Mutations in a minibinder designed against a GntR-type protein

The target is an HTH GntR-type domain-containing protein from Bacillota, a member of a family of bacterial transcriptional regulators. Its site lies near the N-terminus, where helices and adjoining loops present hydrophobic side chains among polar and charged ones.

Target sequence: MEKIKLIPAREQIATEIKHAIISGQLQPGTELVQMKIAEMLGVSRMPIREAFHILEKDGYIILENSRKAIVSDFTIDNIIEHYELRALLEGNVAFRAAQTRPDVTQLQEIVDLIDKNLGKPDFVHYNEMFHKEIWHLSQSPKHTEIITNLWNRIPHQLVVVTAEGQNASNMEHKMILKALKEADAPAADHHMRQHILRSMSDYTSRIRKGLDF

Starting design, a 68-residue helical minibinder: SKLKRQAEKAIAKAEEVAKKVGPEQMKIVANLKKVGKPILEKEEPTDLALLELAAKVHYKQFKAIEDQ

The two are predicted to dock like this:
């Protein structure tokens, strides 16, 4: 067993593919073939598959039929539409969750975890947990299916990387949480929509400034 | 082509560092060159981009070993 494993191959491969996608060297709609990349790198397919999973989770590629990797279509108009659809659907889901008079214990725990981990990459996971718990509480499986598909298409989770931005996001989570505690469905809807639209503004601002994620 | 030149430059940079690191890394470069030869001749843009990408992955891994 070697003492040092210097660089996880999956992370390096994902980073270079991401850069090639952002730069336009790999155009939208391009198929990425695991065996071809594995052959060029002289590695097994496992680190390639792991890299593709990272890229799919971040929205840079779409995995069709479990095996076909397609470069996602990034345009600012598509990003705007993505967030506007999320705002409508997740706002309504928050409304529906409030109507169930939900037990918000798990949401409170997630909010507290974010507060303890500001500025860390853990935020991406905890933010996703917060939204998914609300979808679960809404008892709305068809809404959840559609929203899940939206979350998988674009790397919206990468917009909030600073401790300041994460704190602002979590303050918005706390407003949603308060509305759910009070079973105030219109307020839950409103705060969820504002939260998502602020994320849209942050994302598009970073793209216009040419900032890397 | 510009893409061909970019891929060739990336391979050359990876080879330069591999020489400093060791024979295992030189074997990796030899494989990259073997796989890359038909790609450089055919000049399909996607394949050239992937070849450059593969060279950059190796360069960064070799660089990390060298910097230890």
């Amino acid at each position: 067993m070697e003492k040092i494993k210097l660089i996880p191959a999956r992370e390096q491969i994902a980073t270079e593919i991401k850069h090639a996608i952002i730069s336009g060297q790999l155009q939208p709609g391009t198929e990425l073939v695991q065996m071809k990349i594995a052959e060029m790198l002289g590695v097994s397919r496992m680190p390639i598959r792991e890299a593709f999973h990272i890229l799919e989770k971040d929205g840079y590629i779409i995995l069709e039929n479990s095996r076909k990797a397609i470069v996602s279509d990034f345009t600012i108009d598509n990003i705007i539409e993505h967030y506007e659809l999320r705002a409508l659907l997740e706002g309504n889901v928050a409304f529906r969750a409030a109507q169930t008079r939900p037990d918000v214990t798990q949401l409170q725990e997630i909010v507290d975890l974010i507060d303890k981990n500001l500025g860390k990459p853990d935020f991406v996971h905890y933010n996703e947990m917060f939204h998914k718990e609300i979808w679960h509480l809404s008892q709305s499986p068809k809404h959840t299916e559609i929203i899940t598909n939206l979350w998988n298409r674009i790397p919206h989770q990468l917009v909030v990387v600073t401790a300041e931005g994460q704190n602002a996001s979590n303050m918005e989570h706390k407003m949603i949480l308060k509305a759910l505690k009070e079973a105030d469905a219109p307020a839950a809807d409103h705060h969820m929509r504002q939260h998502i639209l602020r994320s849209m503004s942050d994302y598009t601002s970073r793209i216009r400034k040419g900032l890397d994620f | 082509s510009k893409l061909k030149r970019q891929a060739e430059k990336a391979i050359a940079k990876a080879e330069e560092v591999a020489k400093k690191v060791g024979p295992e890394q030189m074997k990796i470069v030899a494989n990259l060159k073997k796989v890359g030869k038909p790609i450089l001749e055919k000049e399909e843009p996607t394949d050239l981009a992937l070849l450059e990408l593969a060279a950059k992955v190796h360069y960064k891994q070799f660089k990390a070993i060298e910097d230890q």

All structures described here, and all gains, losses and neutral effects, are computed estimates and have not been measured. Each mutant is built on the running best, initially the starting design, and its mutations are kept only if it improves on that design. Mutations always refer to the binder.

The interaction between the target and the L53N+K60S mutant is predicted to suffer greatly. In the binder's third helix, Leu53 lies against target Glu16 and Ile17, whereas Asn53 contacts Glu16 and hydrogen-bonds to its backbone. Ser60 hydrogen-bonds to target Gln12 but gives up the salt bridge from Lys60 to target Glu16. Binder His58 also loses its bond to the backbone of target Leu41. The new polar contacts may be poor compensation for those lost.

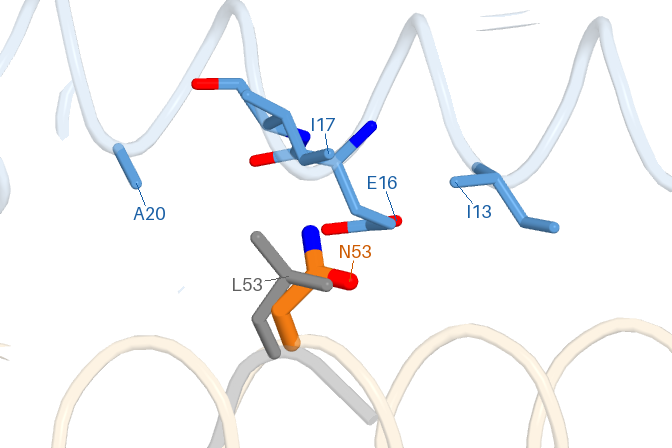
L53N near target Ile13, Glu16, Ile17 and Ala20, with the old side chain gray, the new one orange and target residues blue. Dashes in these pictures mark polar contacts in a single prediction; some don't hold up in repeat predictions, and the text doesn't count them.

In our computational screen, L50Y+E52D+K60V is predicted to weaken binding sharply. No reliable bound arrangement emerges. Originally, Leu50 rests on target Leu26, Ile37 and Met40, Glu52 hydrogen-bonds to target Gln25, and Lys60 pairs with target Glu16. Tyrosine may fit the hydrophobic patch badly, while valine cannot form a salt bridge.

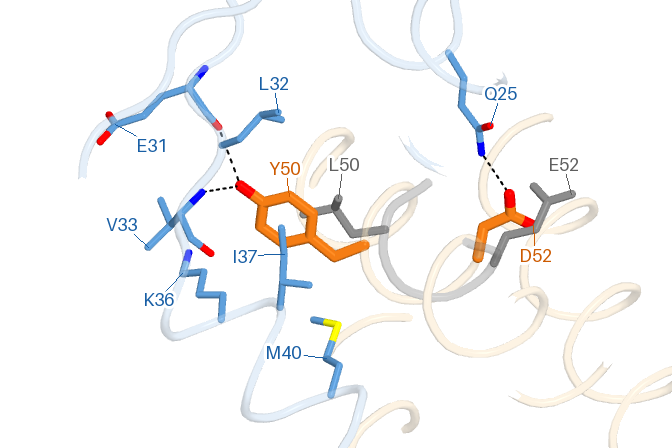
L50Y and E52D near target Gln25, Lys36, Ile37 and Met40.

With L50V+L51V+K60M, predicted binding deteriorates steeply versus the running best. The binder's placement is again uncertain. Leu51 only grazes target Met40, so the likelier liabilities are a shorter side chain at 50 and the lost charge at 60. Valine also favors helices less than leucine does.

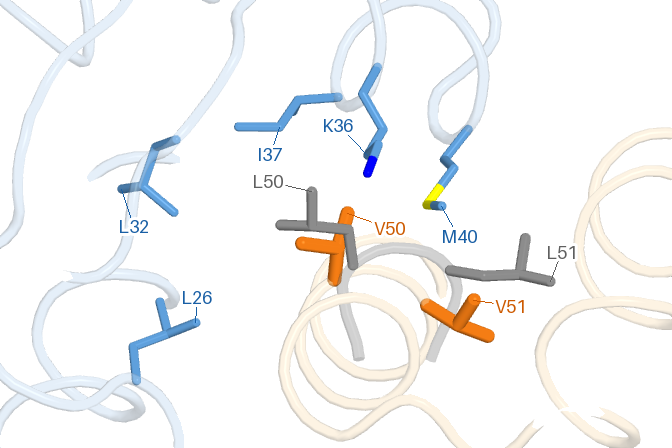
L50V and L51V near target Leu26, Ile37 and Met40.

The modelled interaction with the N31I+L53H+A54Y mutant suffers severely. No dependable complex is obtained. Asn31, in the second helix, lightly touches target Glu39, Met40 and Gly42, and Leu53 covers target Glu16 and Ile17. Ala54 sits directly against target Met40 and Leu41, where a tyrosine ring plausibly has no room.

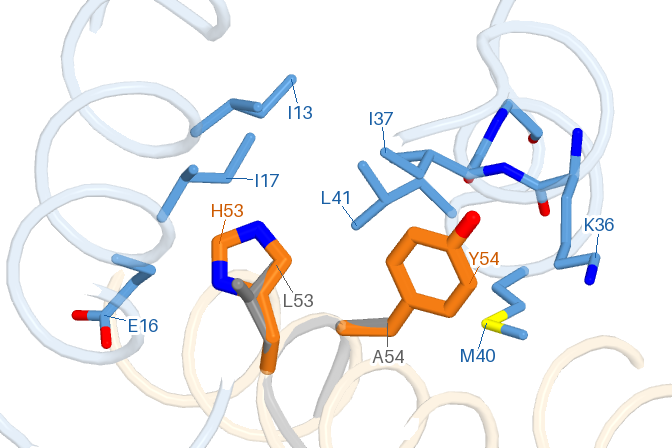
A54Y and L53H, overlaid on the earlier design's pose, near target Glu16, Ile17, Met40 and Leu41.

Our screen predicts that A54R+Q61V greatly weakens binding. The mutant has no well-defined position on the target. Gln61 makes only glancing contact with target Ile7, Ala9 and Gln12, so suspicion falls mainly on forcing a long, charged arginine against target Met40 and Leu41.

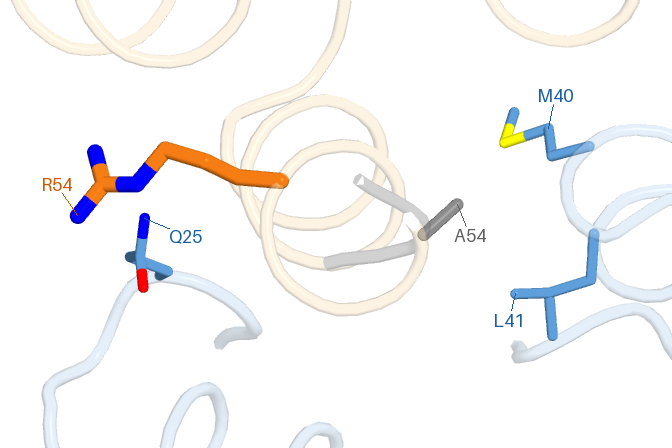
A54R, overlaid on the earlier design's pose, near target Gln25, Met40 and Leu41.

For L53W+A54Q+K60M, computed binding falls far below the running best. The docking is unresolved. Tryptophan adds bulk beside target Glu16 and Ile17, glutamine enlarges the side chain facing target Met40 and Leu41, and methionine removes the charge that pairs with target Glu16. Crowding is a reasonable but untested explanation.

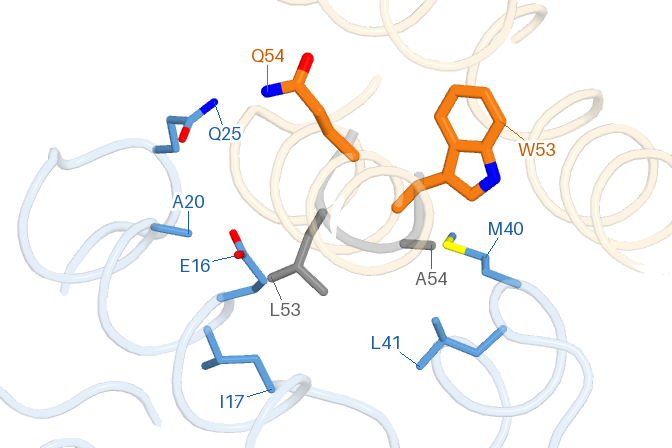
A54Q and L53W, overlaid on the earlier design's pose, near target Glu16, Ile17, Met40 and Leu41.

The interaction with the L51Q+K56R mutant is expected to suffer badly. No credible binding mode is found. Leu51 scarcely reaches target Met40, and arginine preserves the charge of Lys56, which leans on target Glu16. These contacts do not explain so large an effect.

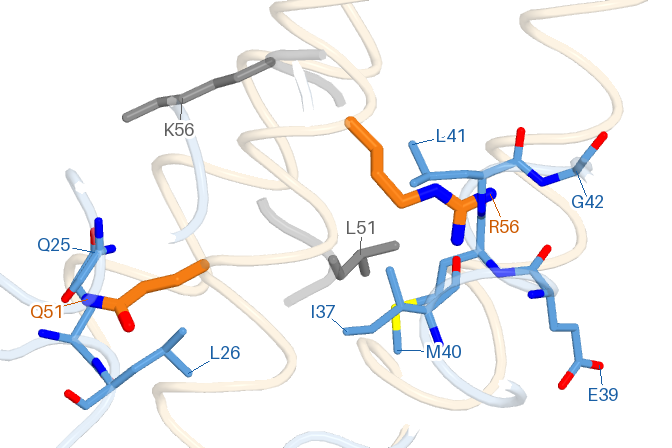
K56R and L51Q, overlaid on the earlier design's pose, near target Ala20, Gln25, Met40 and Leu41.

In the screen, V35S+I65V is predicted to weaken binding substantially. Val35, in the second helix, contacts target Glu39 and Met40, and Ile65 brushes target Leu6. Neither replacement holds a consistent contact. A polar serine may suit the methionine surface poorly, although its effect is not isolated.

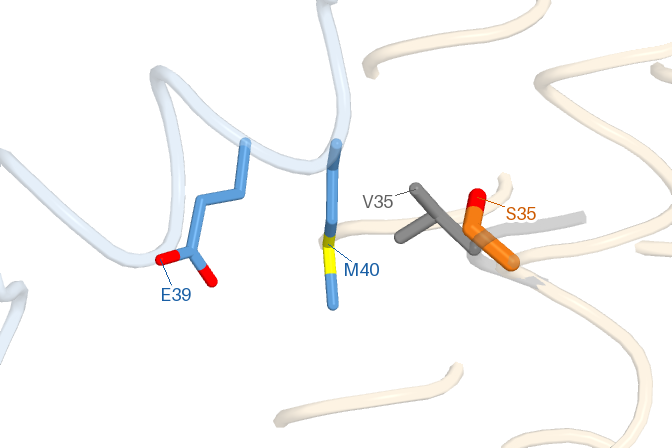
V35S near target Glu39 and Met40.

With A14L+E24P+H58Y, predicted binding improves over the running best. Tyr58 retains the contact of His58 with target Leu41 and the hydrogen bond to its backbone, and adds packing against target Pro8. Binder Val57 also gains Pro8 while releasing target Gln12. Pro24 just reaches target Leu6, and position 14 stays off the interface. Aromatic packing against proline is a plausible source of the gain, but the mutations are not tested separately. All three are carried forward.

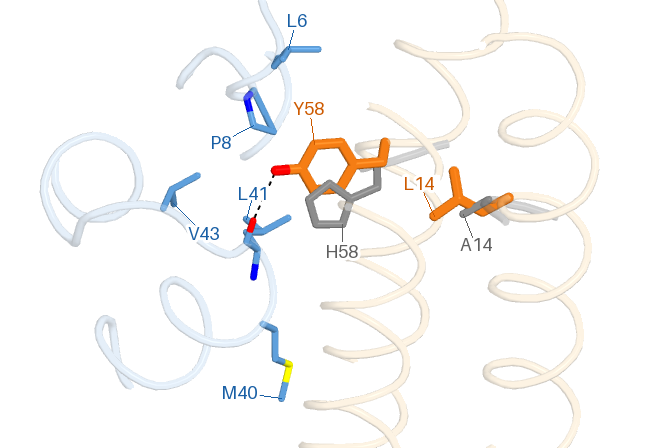
H58Y and A14L, with target Leu6, Pro8, Met40, Leu41 and Val43.

The computed interaction with the V35A+I39N+Y58L mutant suffers heavily. Ala35 and Asn39 largely give up the contacts of Val35 and Ile39 with target Met40. Leu58 has neither ring nor hydrogen-bond donor in its side chain, loses target Pro8 and keeps only a faint contact with target Leu41. Binder Leu50 and Val57 lose target Leu26 and Pro8, respectively. A new hydrogen bond from binder Gln61 to target Gln12 apparently cannot offset this loosening.

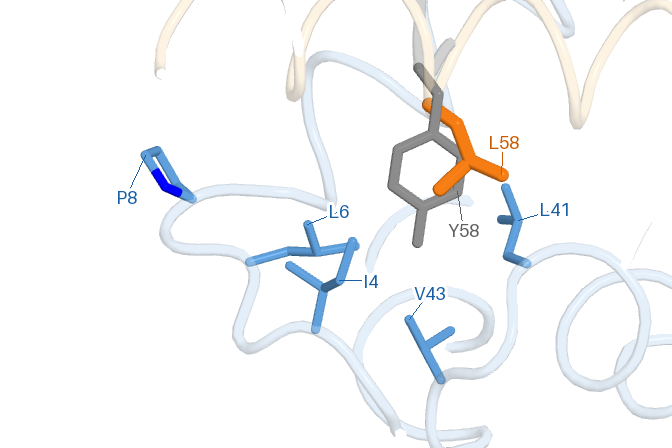
Y58L near target Leu6, Pro8, Leu41 and Val43.

Our screen predicts that P45R+L53A strengthens binding. Pro45, at the start of the third helix, has no lasting target contact, whereas Arg45 hydrogen-bonds to the backbone of target Gly24 and lies along target Gln27. Ala53 keeps target Glu16 but lets go of Ile17, so that contact seems dispensable. Binder Leu3 gains target Gln25, Val57 regains target Gln12, and Ala54 loses target Met40. The arginine's reach, the smaller residue at 53 or both may help. This mutant becomes the running best.

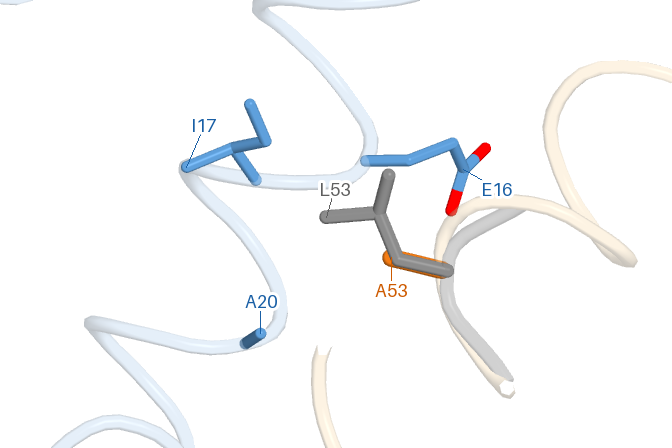
L53A near target Glu16, Ile17 and Ala20.

For N31S+V57K, modelled binding deteriorates drastically versus the running best. The binder cannot be placed reliably. In the running best, Asn31 hydrogen-bonds to the backbone of target Glu39, and Val57 nestles among target Pro8, Gln12, Ile13, Glu16 and Leu41. Lysine probably fits this largely nonpolar enclosure badly, and serine may be too short for the backbone bond.

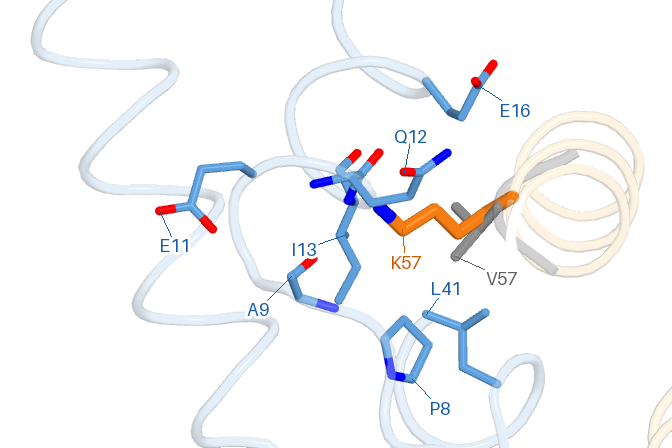
V57K, overlaid on the earlier design's pose, near target Pro8, Gln12, Ile13, Glu16 and Leu41.

The interaction with the K27H+I28V+V35Y mutant is predicted to suffer considerably. All three changes lie in the second helix. His27 loses the salt bridge from Lys27 to target Glu2, and Val28 keeps target Leu6 but loses Ile4. Tyr35 only skims target Glu39, where Val35 meets both Glu39 and Met40. A weaker hold on the target's N-terminal segment may contribute.

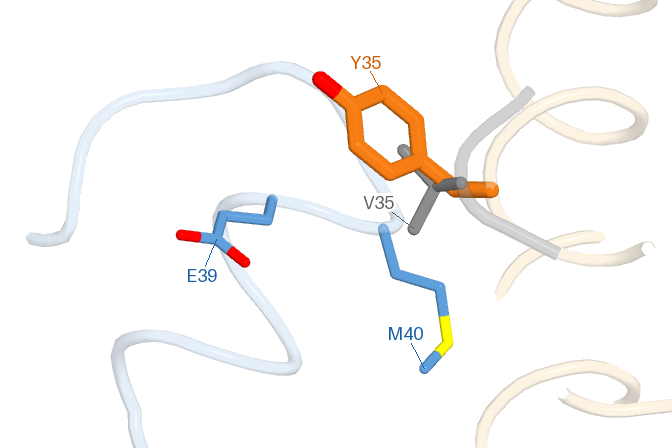
V35Y near target Glu39 and Met40.

In our screen, I28V+R45Q+L50I is predicted to weaken binding markedly. Val28 here loses both target Ile4 and Leu6, and Gln45 loses the arginine's contacts with target Gly24 and Gln27. Ile50 keeps target Ile37 and Met40 but misses Leu26, suggesting that shape matters at this position as well as hydrophobicity.

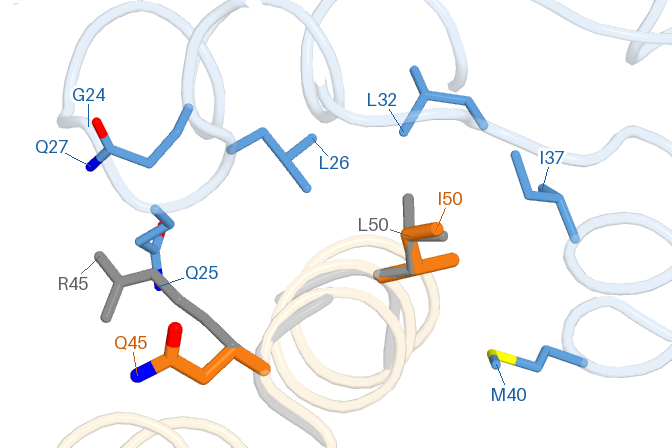
L50I and R45Q near target Gly24, Leu26, Gln27, Ile37 and Met40.

With R45K+A54S, predicted binding holds roughly steady versus the running best. Lys45 trades the arginine's contacts for a slight touch on target Gln25, so the bond to target Gly24 appears not to be essential. Ser54 meets target Leu41 as alanine does, consistent with a position that accepts small residues. Neither mutation is kept.

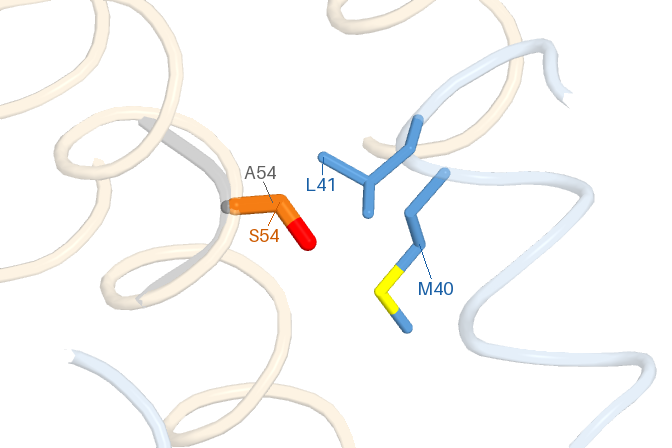
A54S near target Met40 and Leu41.

The modelled interaction with the Q6M+K42G+Q61L mutant is essentially unaffected. Met6, in the first helix, loses the hydrogen bond from Gln6 to target Gln25, and position 42 remains away from the target. Leu61 adds target Lys5 to the existing contact with target Leu6, and binder Lys60 gains packing on target Glu16. These changes may cancel or may each matter little.

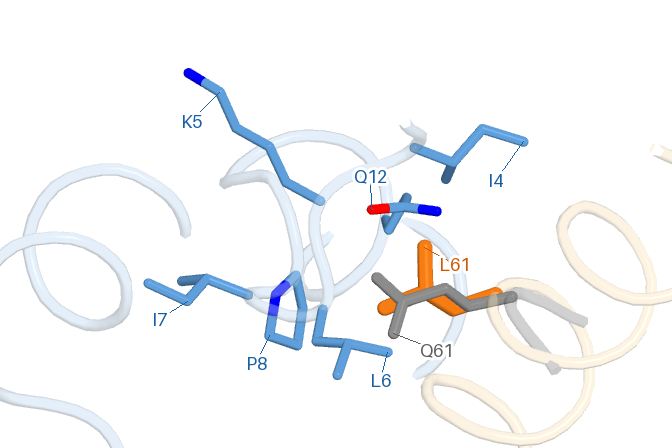
Q61L near target Ile4, Lys5, Leu6 and Pro8.

Our screen predicts that L14A+E52L+Q61L leaves binding about the same. Ala14 restores the starting residue and, like Leu14, stays clear of the target. Leu52 forfeits the hydrogen bond from Glu52 to target Gln25, while Leu61 maintains contact with target Leu6. Binder Gln6 also loses its bond to target Gln25, and Val57 loses target Gln12 and Ile13. New contacts from binder Ala10, Lys13 and Lys56 to target Phe213 may compensate.

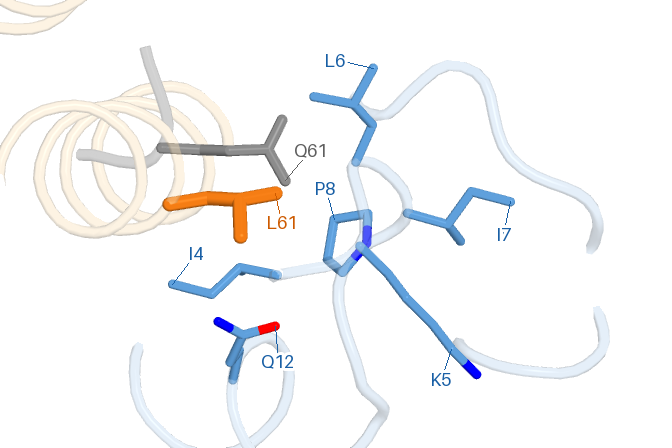
Q61L near target Lys5, Leu6, Ile7 and Gln12.

For V35A+E52D, computed binding stays about level with the running best. Ala35 barely reaches target Glu39 and Met40, and the shorter Asp52 no longer hydrogen-bonds to target Gln25. Both contacts seem expendable here, which suggests that the earlier losses involving V35A or E52D owe more to the accompanying mutations.

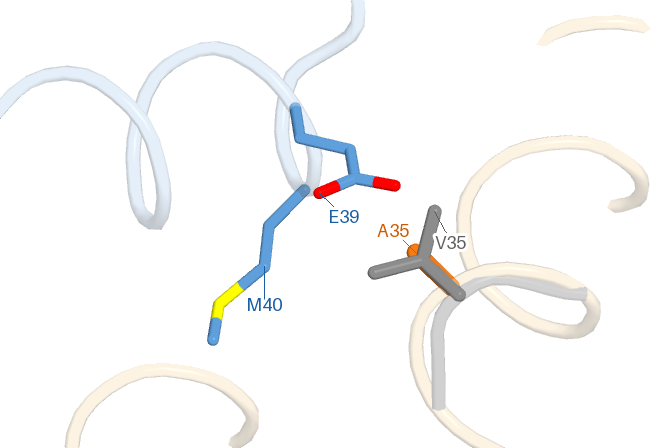
V35A near target Glu39 and Met40.

The best design overall carries A14L+E24P+P45R+L53A+H58Y. It is predicted to bind better than the starting design, with a confidently modelled interface.

Final sequence: SKLKRQAEKAIAKLEEVAKKVGPPQMKIVANLKKVGKPILEKEERTDLALLEAAAKVYYKQFKAIEDQ

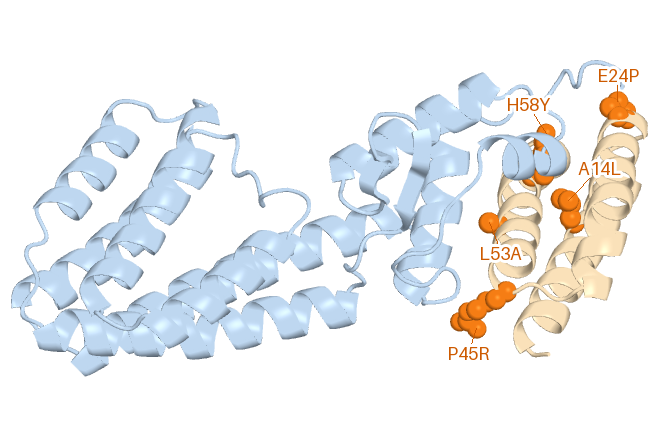
The final complex, with the target pale blue, the binder pale orange and side chains that differ from the start shown as orange spheres.

The predictions favor a binder whose third helix fits the target's hydrophobic surface closely, although no mutation is tested alone. That means leucine at 50 against target Leu26, Ile37 and Met40, a small residue at 54 against target Leu41, and compact, nonpolar valine at 57. Tyrosine at 58 spans target Pro8 and Leu41 while bonding to the latter's backbone. Alanine suffices at 53, and arginine or lysine suits 45. From the second helix, the favored design uses Lys27 and Ile28 to hold target Glu2, Ile4 and Leu6, while its Asp47 pairs with target Lys36 throughout the favored complex, a contact never probed by mutation.

The hydrogen bonds from binder positions 6 and 52 to target Gln25 look optional, position 61 accepts leucine, and position 35 accepts alanine. The predictions argue against large residues at 53 or 54, lysine at 57, leucine at 58, and shortening Ile28. Every mutant that replaces Leu50 or Lys60 also fares far worse in the models, so both are best retained.